A binder for this site on MobB, the molybdopterin guanine dinucleotide biosynthesis accessory protein from Desulfoluna, had to suit a chemically mixed surface. A helix bearing aromatic and aliphatic side chains ran into the acidic end of the chain, with loops offering both hydrocarbon and charged groups nearby. The binder was a nanobody, and both chains are numbered sequentially here, without an antibody numbering scheme. Every structure and outcome below was computed, and none was measured.

Target sequence: MTVTLSIVGTSGSGKTTLITRIIPLLQQKGYRVGVIKHTAHGFSMDHEGKDSWKHQQAGADAVMVASETAYALVKKVTPVRLEELEGQMKDLDLIITEGYKGSARPKIEVHRTETGKAPLKGLTKLVARITDAPQADGLPSLDPDDPQGVADFIATTFLE

Starting nanobody: EVQLVESGGGLVQAGGFLRLSCELRGSILGEQKMAWFRQAPGKEREFVAGMQFDTEYAEFVKGRFTISRDNAKSTVYLQMSSLKPEDTAIYFCARIKARASTYSPENVLYWGRGTQVTVSS

The two are predicted to dock like this:
Amino acid sequence: MTVTLSIVGTSGSGKTTLITRIIPLLQQKGYRVGVIKHTAHGFSMDHEGKDSWKHQQAGADAVMVASETAYALVKKVTPVRLEELEGQMKDLDLIITEGYKGSARPKIEVHRTETGKAPLKGLTKLVARITDAPQADGLPSLDPDDPQGVADFIATTFLE
Amino acid sequence: EVQLVESGGGLVQAGGFLRLSCELRGSILGEQKMAWFRQAPGKEREFVAGMQFDTEYAEFVKGRFTISRDNAKSTVYLQMSSLKPEDTAIYFCARIKARASTYSPENVLYWGRGTQVTVSS
């Protein structure tokens, strides 16, 4: 059964850096890991001038590029639903979402004091914080400079 | 070494109450999937209550028991009320495999040693 876990936090809190550090550690434990990133802005995963880019510019509703070992799909969907995206990754052990703080998935918040921003409010299913400033609220606090400890915690809580 | 240590069992009159405790040693409790099971003499271990983010209870509990956790104490509780003689059993704390979809004995990763609850009429 594939588990979805959301890594949330304000801009500049270090979510992407943390996720990139823990992926190989989880893979070393034998888990297959996917990532879904939420962005409020448009995105491009393709280079200008490529055939697939040209197909997108012509207005194709979906473009797929495939090789023997990998594929990429860009598809216009309105609305984009997290459940549908998770469905594309059901063969994995863990899906990490970067963002999606409003979803019903379990969440770990990344927080750094040097951003000057307070921890997020109103989170449901908040499991732990990865922070340089532990909070006195009964949640586990994990060290952002110890990605092995973060990976160990995720594996114990969600995958073992 | 990870251990589950139960306490709080004992003898109690029918209609009474007890609070069982299960301390997790050697790991961060957090939101690990935890459960209570029980075993009466001559019977199979049966599910009582479980939790991770939501709680689940066996049908026979019918609002009489409440499972909870306190991360600061690394402890899971079973608050038992309106106790009946048929609640007499050894109660076991269990850590459930995180990806298991059901609370059944084959999904238990490790067990505690158990604590005896005896309800007299």

In the starting model, the binder's CDR1 lay against target V127, P140, F153 and T156. F53 of CDR2 sat among target P106, K125, V127 and F158, while CDR3 reached both ends of the target chain. Each mutant was made from the running best and compared with it, beginning with this design.

Q32K, in CDR1, was predicted to be very harmful. The glutamine had rested against target T156, which the lysine only grazed. Binder I28 left target P140 and F153, and binder R95 lost its hydrogen bond to the target E160 backbone. A new salt bridge from binder D54 to target K125 evidently did not compensate.

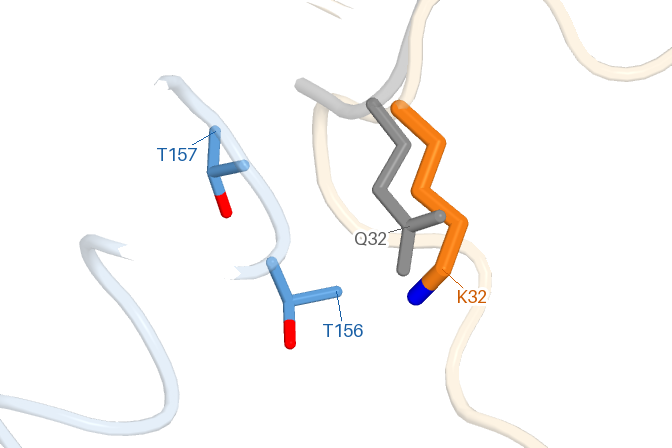
Q32K beside target T156 and T157, with the old side chain gray, the new one orange and target residues blue. In every panel, a dashed line is a polar contact in that particular model; a bond that most other predictions lack is treated as absent in the text.

Q32P was predicted to be harmless, without improving on the running best. Proline also made little contact with target T156, and binder I28 and E31 lost their packing. However, binder E31 and F53 picked up target T157, and binder R95 formed a salt bridge with target E160. These gains may have offset the losses, but the glutamine stayed.

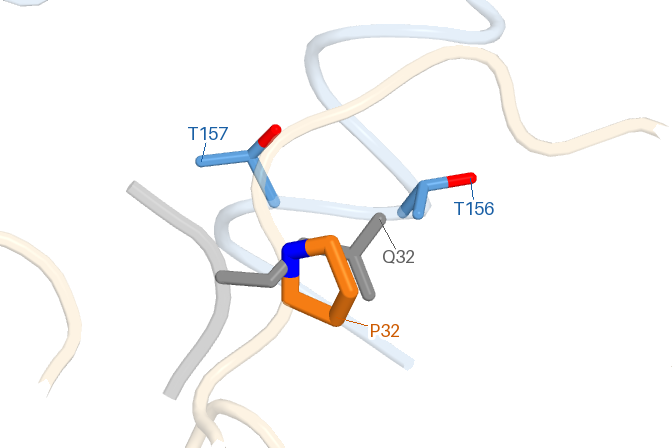
Q32P near target T156 and T157.

For R95H, in CDR3, the prediction was strongly harmful. Arginine had donated hydrogen bonds to the backbone of target T156 and E160, whereas histidine held no lasting contact, probably being too short and largely uncharged. Other contacts shifted too: binder E31 moved onto target P140 and F153, and binder F53 traded target P106 and K125 for T157.

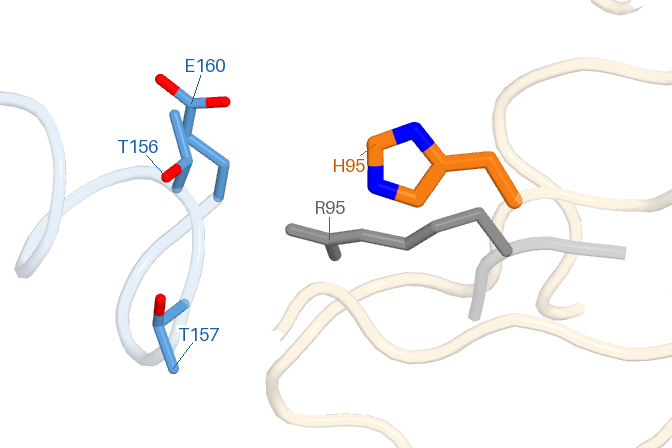
R95H with target T156, T157 and E160.

I28E, in CDR1, was predicted to do great harm. Isoleucine had covered target P140 and F153, but glutamate settled on neither, consistent with the cost of stripping water from a carboxylate on a nonpolar patch. Binder E31 and F53 also lost contacts, while binder R95 exchanged its backbone hydrogen bond to target E160 for a salt bridge.

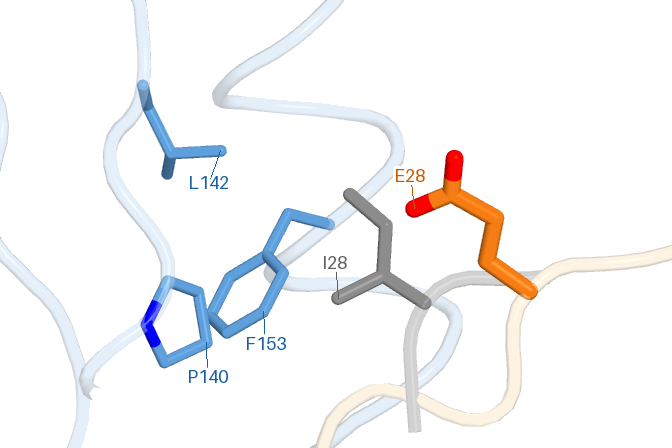
I28E beside target P140, L142 and F153.

The double mutant Q32A/F53I was predicted to be severely harmful. The original side chains had touched target T156 and the hollow between P106, K125, V127 and F158, respectively. With both made smaller, no reliable binding geometry emerged, and the damage could not be divided between them.

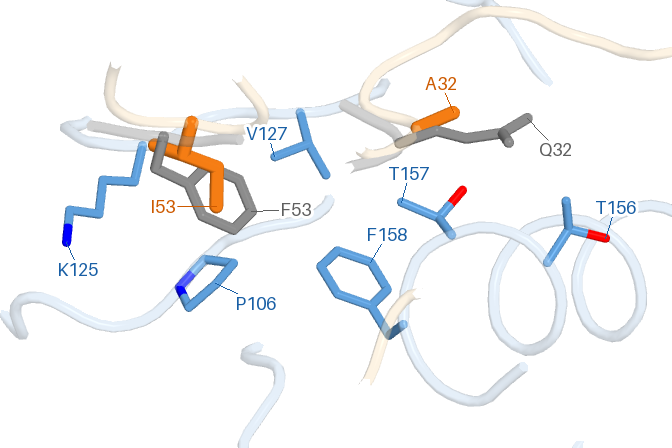
Q32A/F53I with target P106, K125, V127, T156, T157 and F158.

R99S, in CDR3, was very harmful in the prediction. Arginine had packed against target M1, V3, D93 and L159, paired its charge with D93 and hydrogen-bonded to the L159 backbone. Serine has neither that reach nor that charge, which plausibly explained why the mutant could not be placed with confidence.

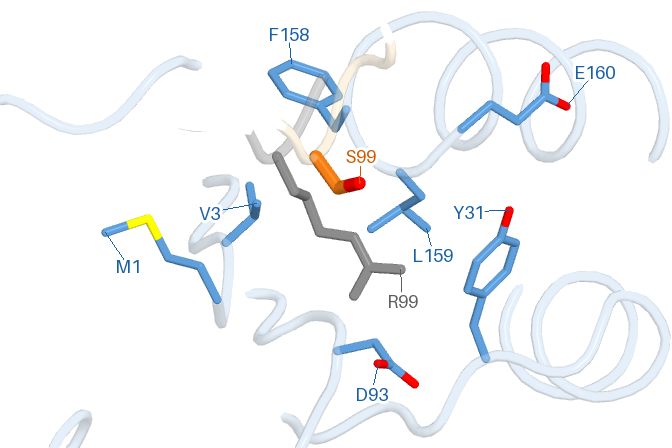
R99S amid target M1, V3, Y31, D93, F158, L159 and E160.

R95M was predicted to be highly harmful, and its position on the target was uncertain. Methionine kept a long, flexible chain but could not donate arginine's hydrogen bonds to the backbone of target T156 and E160. Length alone therefore seemed insufficient here.

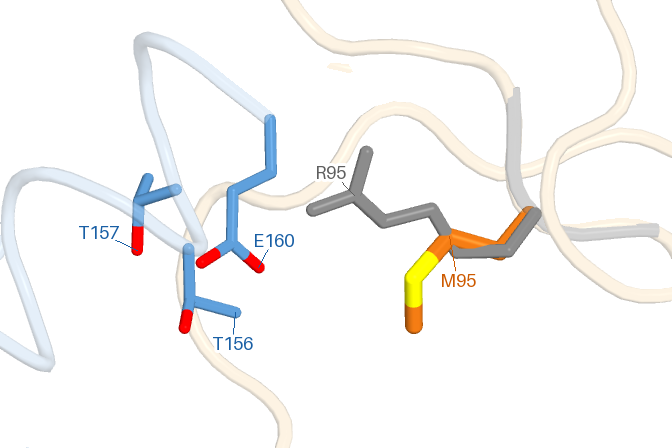
R95M, laid onto the earlier design's pose, with target T156, T157 and E160.

K97R/S101N, both in CDR3, was predicted to be helpful and became the running best. Arginine only brushed target E160, as lysine had, and asparagine came lightly against target M1, where serine had made no stable contact. Binder R99 lost its packing on target D93. These small changes did not explain the gain, and neither mutation could be credited alone.

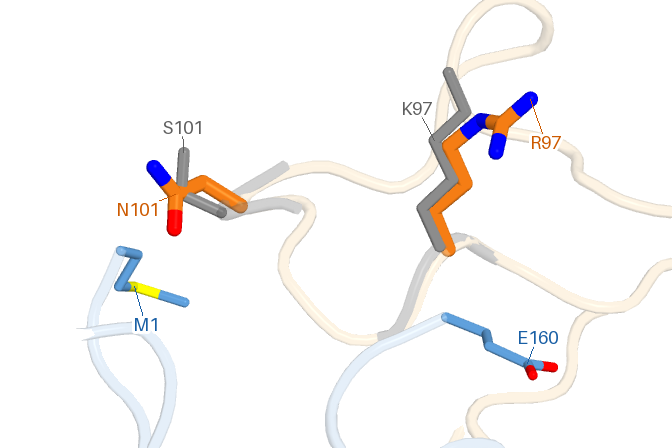
K97R/S101N near target M1 and E160.

P105V, further along CDR3, was predicted to be harmless and was not kept. Neither proline nor valine engaged the target steadily, and the loop apparently tolerated losing the rigid ring.

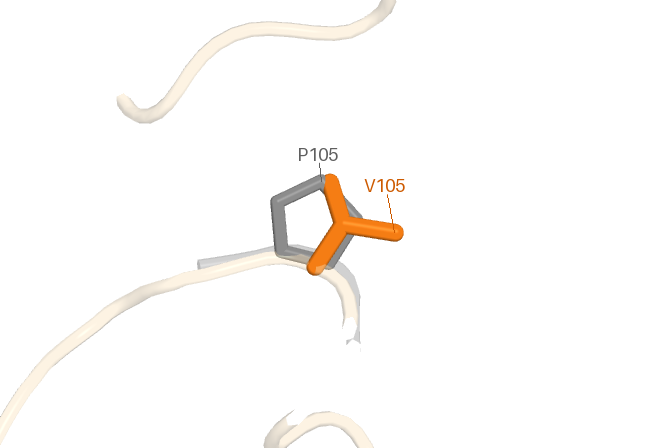
P105V, with no target residue close enough to be drawn.

The prediction for R95K was helpful, and this mutant took over as the running best. Lysine kept the hydrogen bond to the target T156 backbone and gave up the one to E160. Unlike histidine or methionine, it preserved a positive donor on a long chain, which should suit the exposed carbonyls at the end of a helix. The contacts did not show why it surpassed arginine.

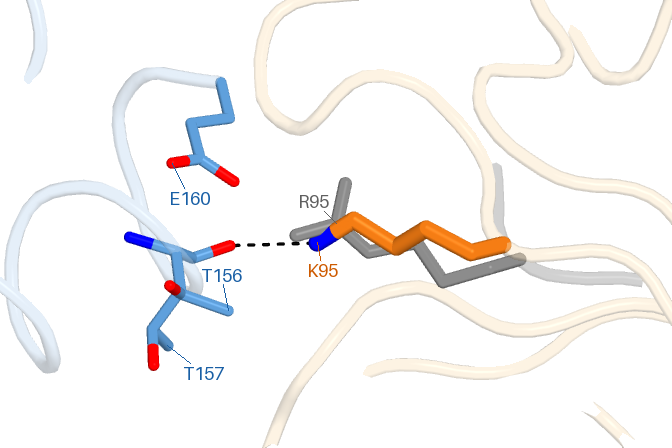
R95K with target T156, T157 and E160.

E31A, in CDR1, was predicted to be helpful and was carried into the running best. Alanine packed against target V127 just as glutamate had. A methyl group thus seemed enough, and removing a charge from beside this nonpolar side chain may have lowered the cost of burial.

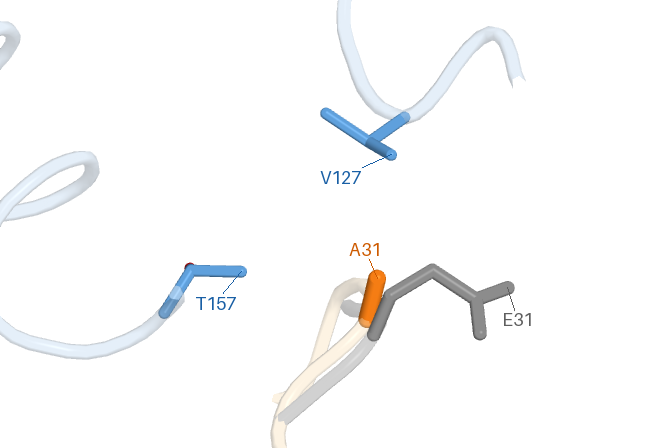
E31A beside target V127 and T157.

Q32R/F53G was predicted to be very harmful. It put a long cation where glutamine had met target T156, and removed the ring that had lain among target P106, K125, V127 and F158. No dependable complex was obtained, and either mutation could have been responsible.

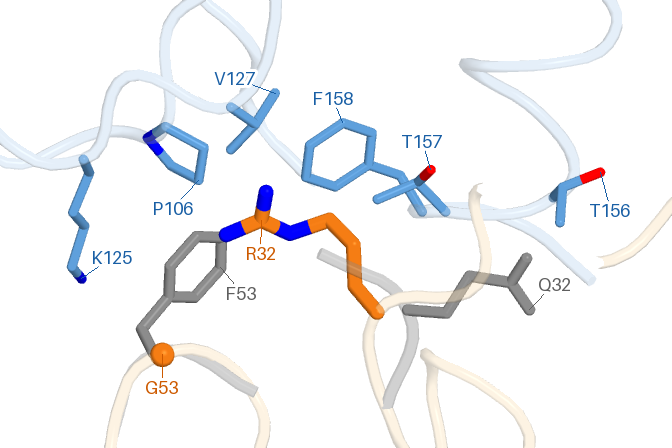
Q32R/F53G, laid onto the earlier design's pose, with target P106, K125, V127, T156, T157 and F158.

Substantial harm was predicted for I28T. Threonine failed to hold isoleucine's contacts with target P140 and F153, and binder A31 came away from target V127. Since threonine is branched like isoleucine but smaller and polar, this result and the earlier glutamate suggested that the patch needed nonpolar bulk.

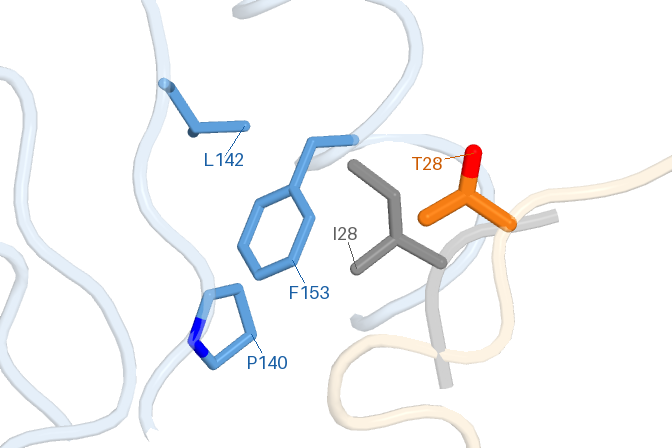
I28T beside target P140, L142 and F153.

N101L was predicted to be harmless, leaving the running best in place. Leucine packed against target M1, which asparagine had only skimmed. The added hydrophobic contact brought no evident benefit, perhaps because a chain terminus offers little firm surface.

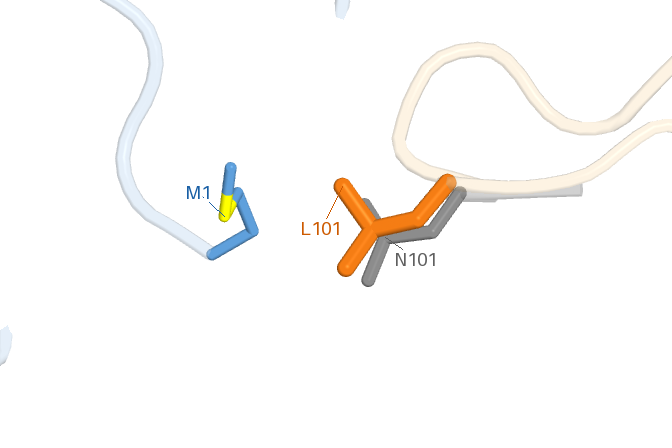
N101L next to target M1.

F53M/K95Q was predicted to be strongly harmful. Methionine retained target P106, K125 and V127 but missed F158, and the neutral glutamine barely reached target T156, whose backbone lysine had hydrogen-bonded. Binder I28 and Q32 lost their packing as well. Losing the ring and losing the charge were both plausible causes, and this mutant did not separate them.

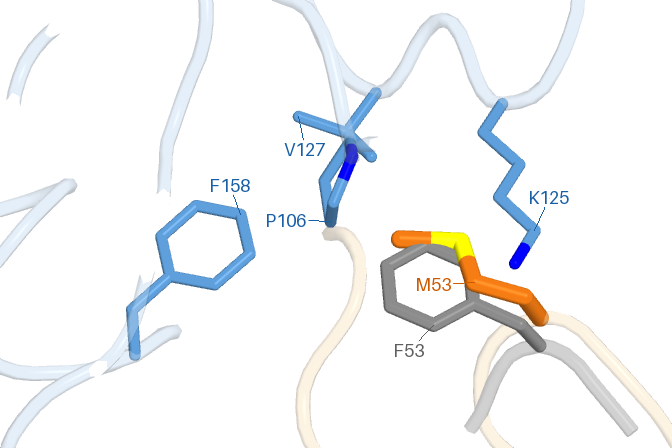
The F53M mutation with target P106, K125, V127 and F158.

A98E, in CDR3, was severely harmful in the prediction and yielded no trustworthy pose. Alanine had fitted against target F158 and L159 while its backbone hydrogen-bonded to that of target E160. Glutamate probably crowded this close approach and brought negative charge up to an already acidic chain end.

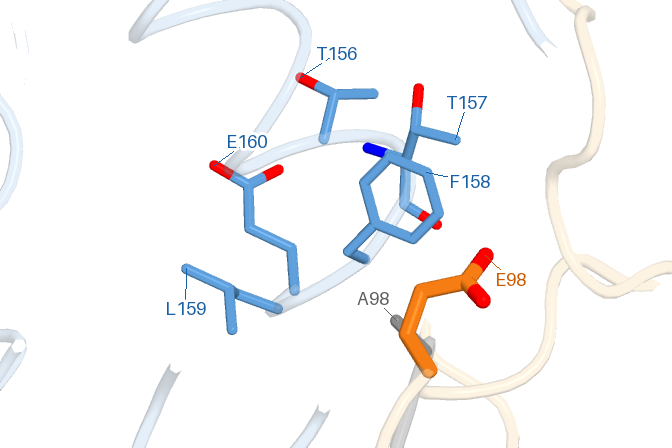
A98E with target T156, T157, F158, L159 and E160.

F53Y/R99S was predicted to be harmful. Tyrosine stayed against target P106, K125 and V127 but lost F158. In the running best, R99 had packed on target V3 and L159, formed a salt bridge with D93 and hydrogen-bonded to the backbone of M1 and L159. Serine replaced all this with a glancing contact to target E160.

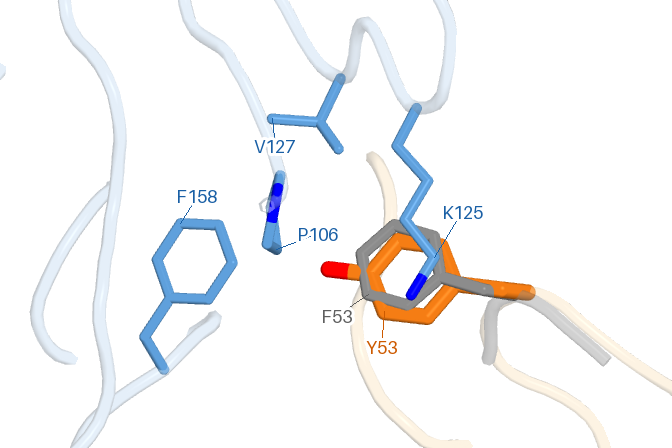
The F53Y mutation with target P106, K125, V127 and F158.

R99S alone, now made on the improved design, was predicted to be harmful. Serine again only grazed target E160, giving up arginine's salt bridge, hydrogen bonds and packing. This mutation could therefore account for the preceding loss without any contribution from the tyrosine. The harm was smaller than on the starting design, possibly because the retained mutations steadied the rest of the interface.

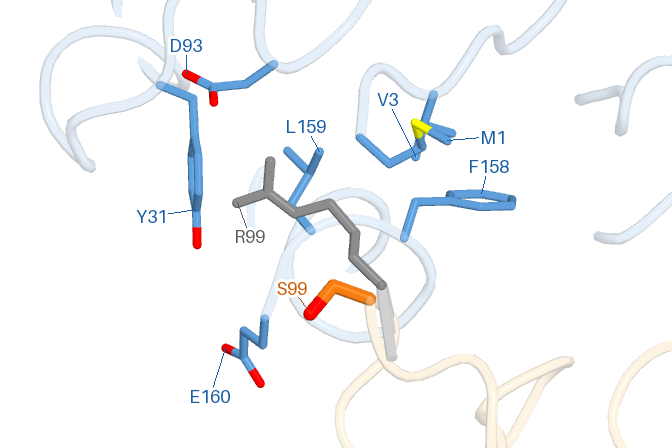
R99S among target M1, V3, Y31, D93, F158, L159 and E160.

The overall best design carried E31A/R95K/K97R/S101N and was predicted to be far better than the start, with a confidently modelled interface. That model also showed binder framework residue N71 hydrogen-bonded to the target G138 backbone, and binder L109 against target E160.

Final nanobody: EVQLVESGGGLVQAGGFLRLSCELRGSILGAQKMAWFRQAPGKEREFVAGMQFDTEYAEFVKGRFTISRDNAKSTVYLQMSSLKPEDTAIYFCAKIRARANTYSPENVLYWGRGTQVTVSS

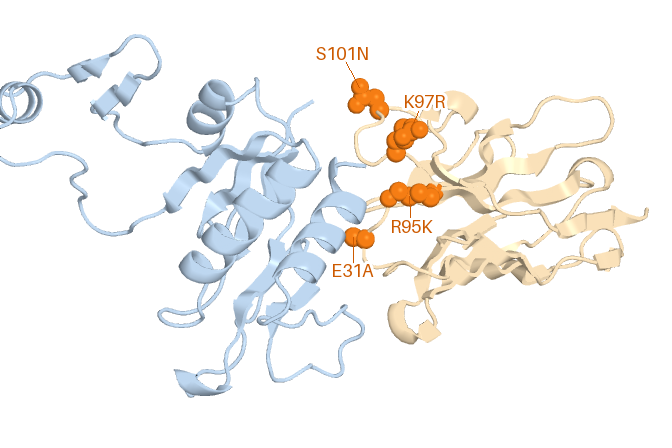
The final complex, with the target pale blue, the binder pale orange and the side chains that differ from the start as orange spheres.

Overall, the predictions favored nonpolar contact across the target's hydrophobic patches and long, positive side chains around its chain ends. On the binder, that meant isoleucine at 28 for target P140 and F153, alanine at 31 for target V127, and alanine at 98 for the close approach to target F158 and L159. Phenylalanine at 53 was the only residue seen there to reach target F158, although its replacements were never tested alone. Position 95 did best with lysine, donating to the target T156 backbone, and position 99 with arginine, spanning target V3, L159 and D93.

Binder position 32 accepted glutamine or proline, R97 and N101 were favored as a pair, and positions 101 and 105 tolerated nonpolar substitutions. The predictions argued against polar or acidic residues at 28, lysine at 32, glutamate at 98, and giving up the long, positively charged side chain at either 95 or 99.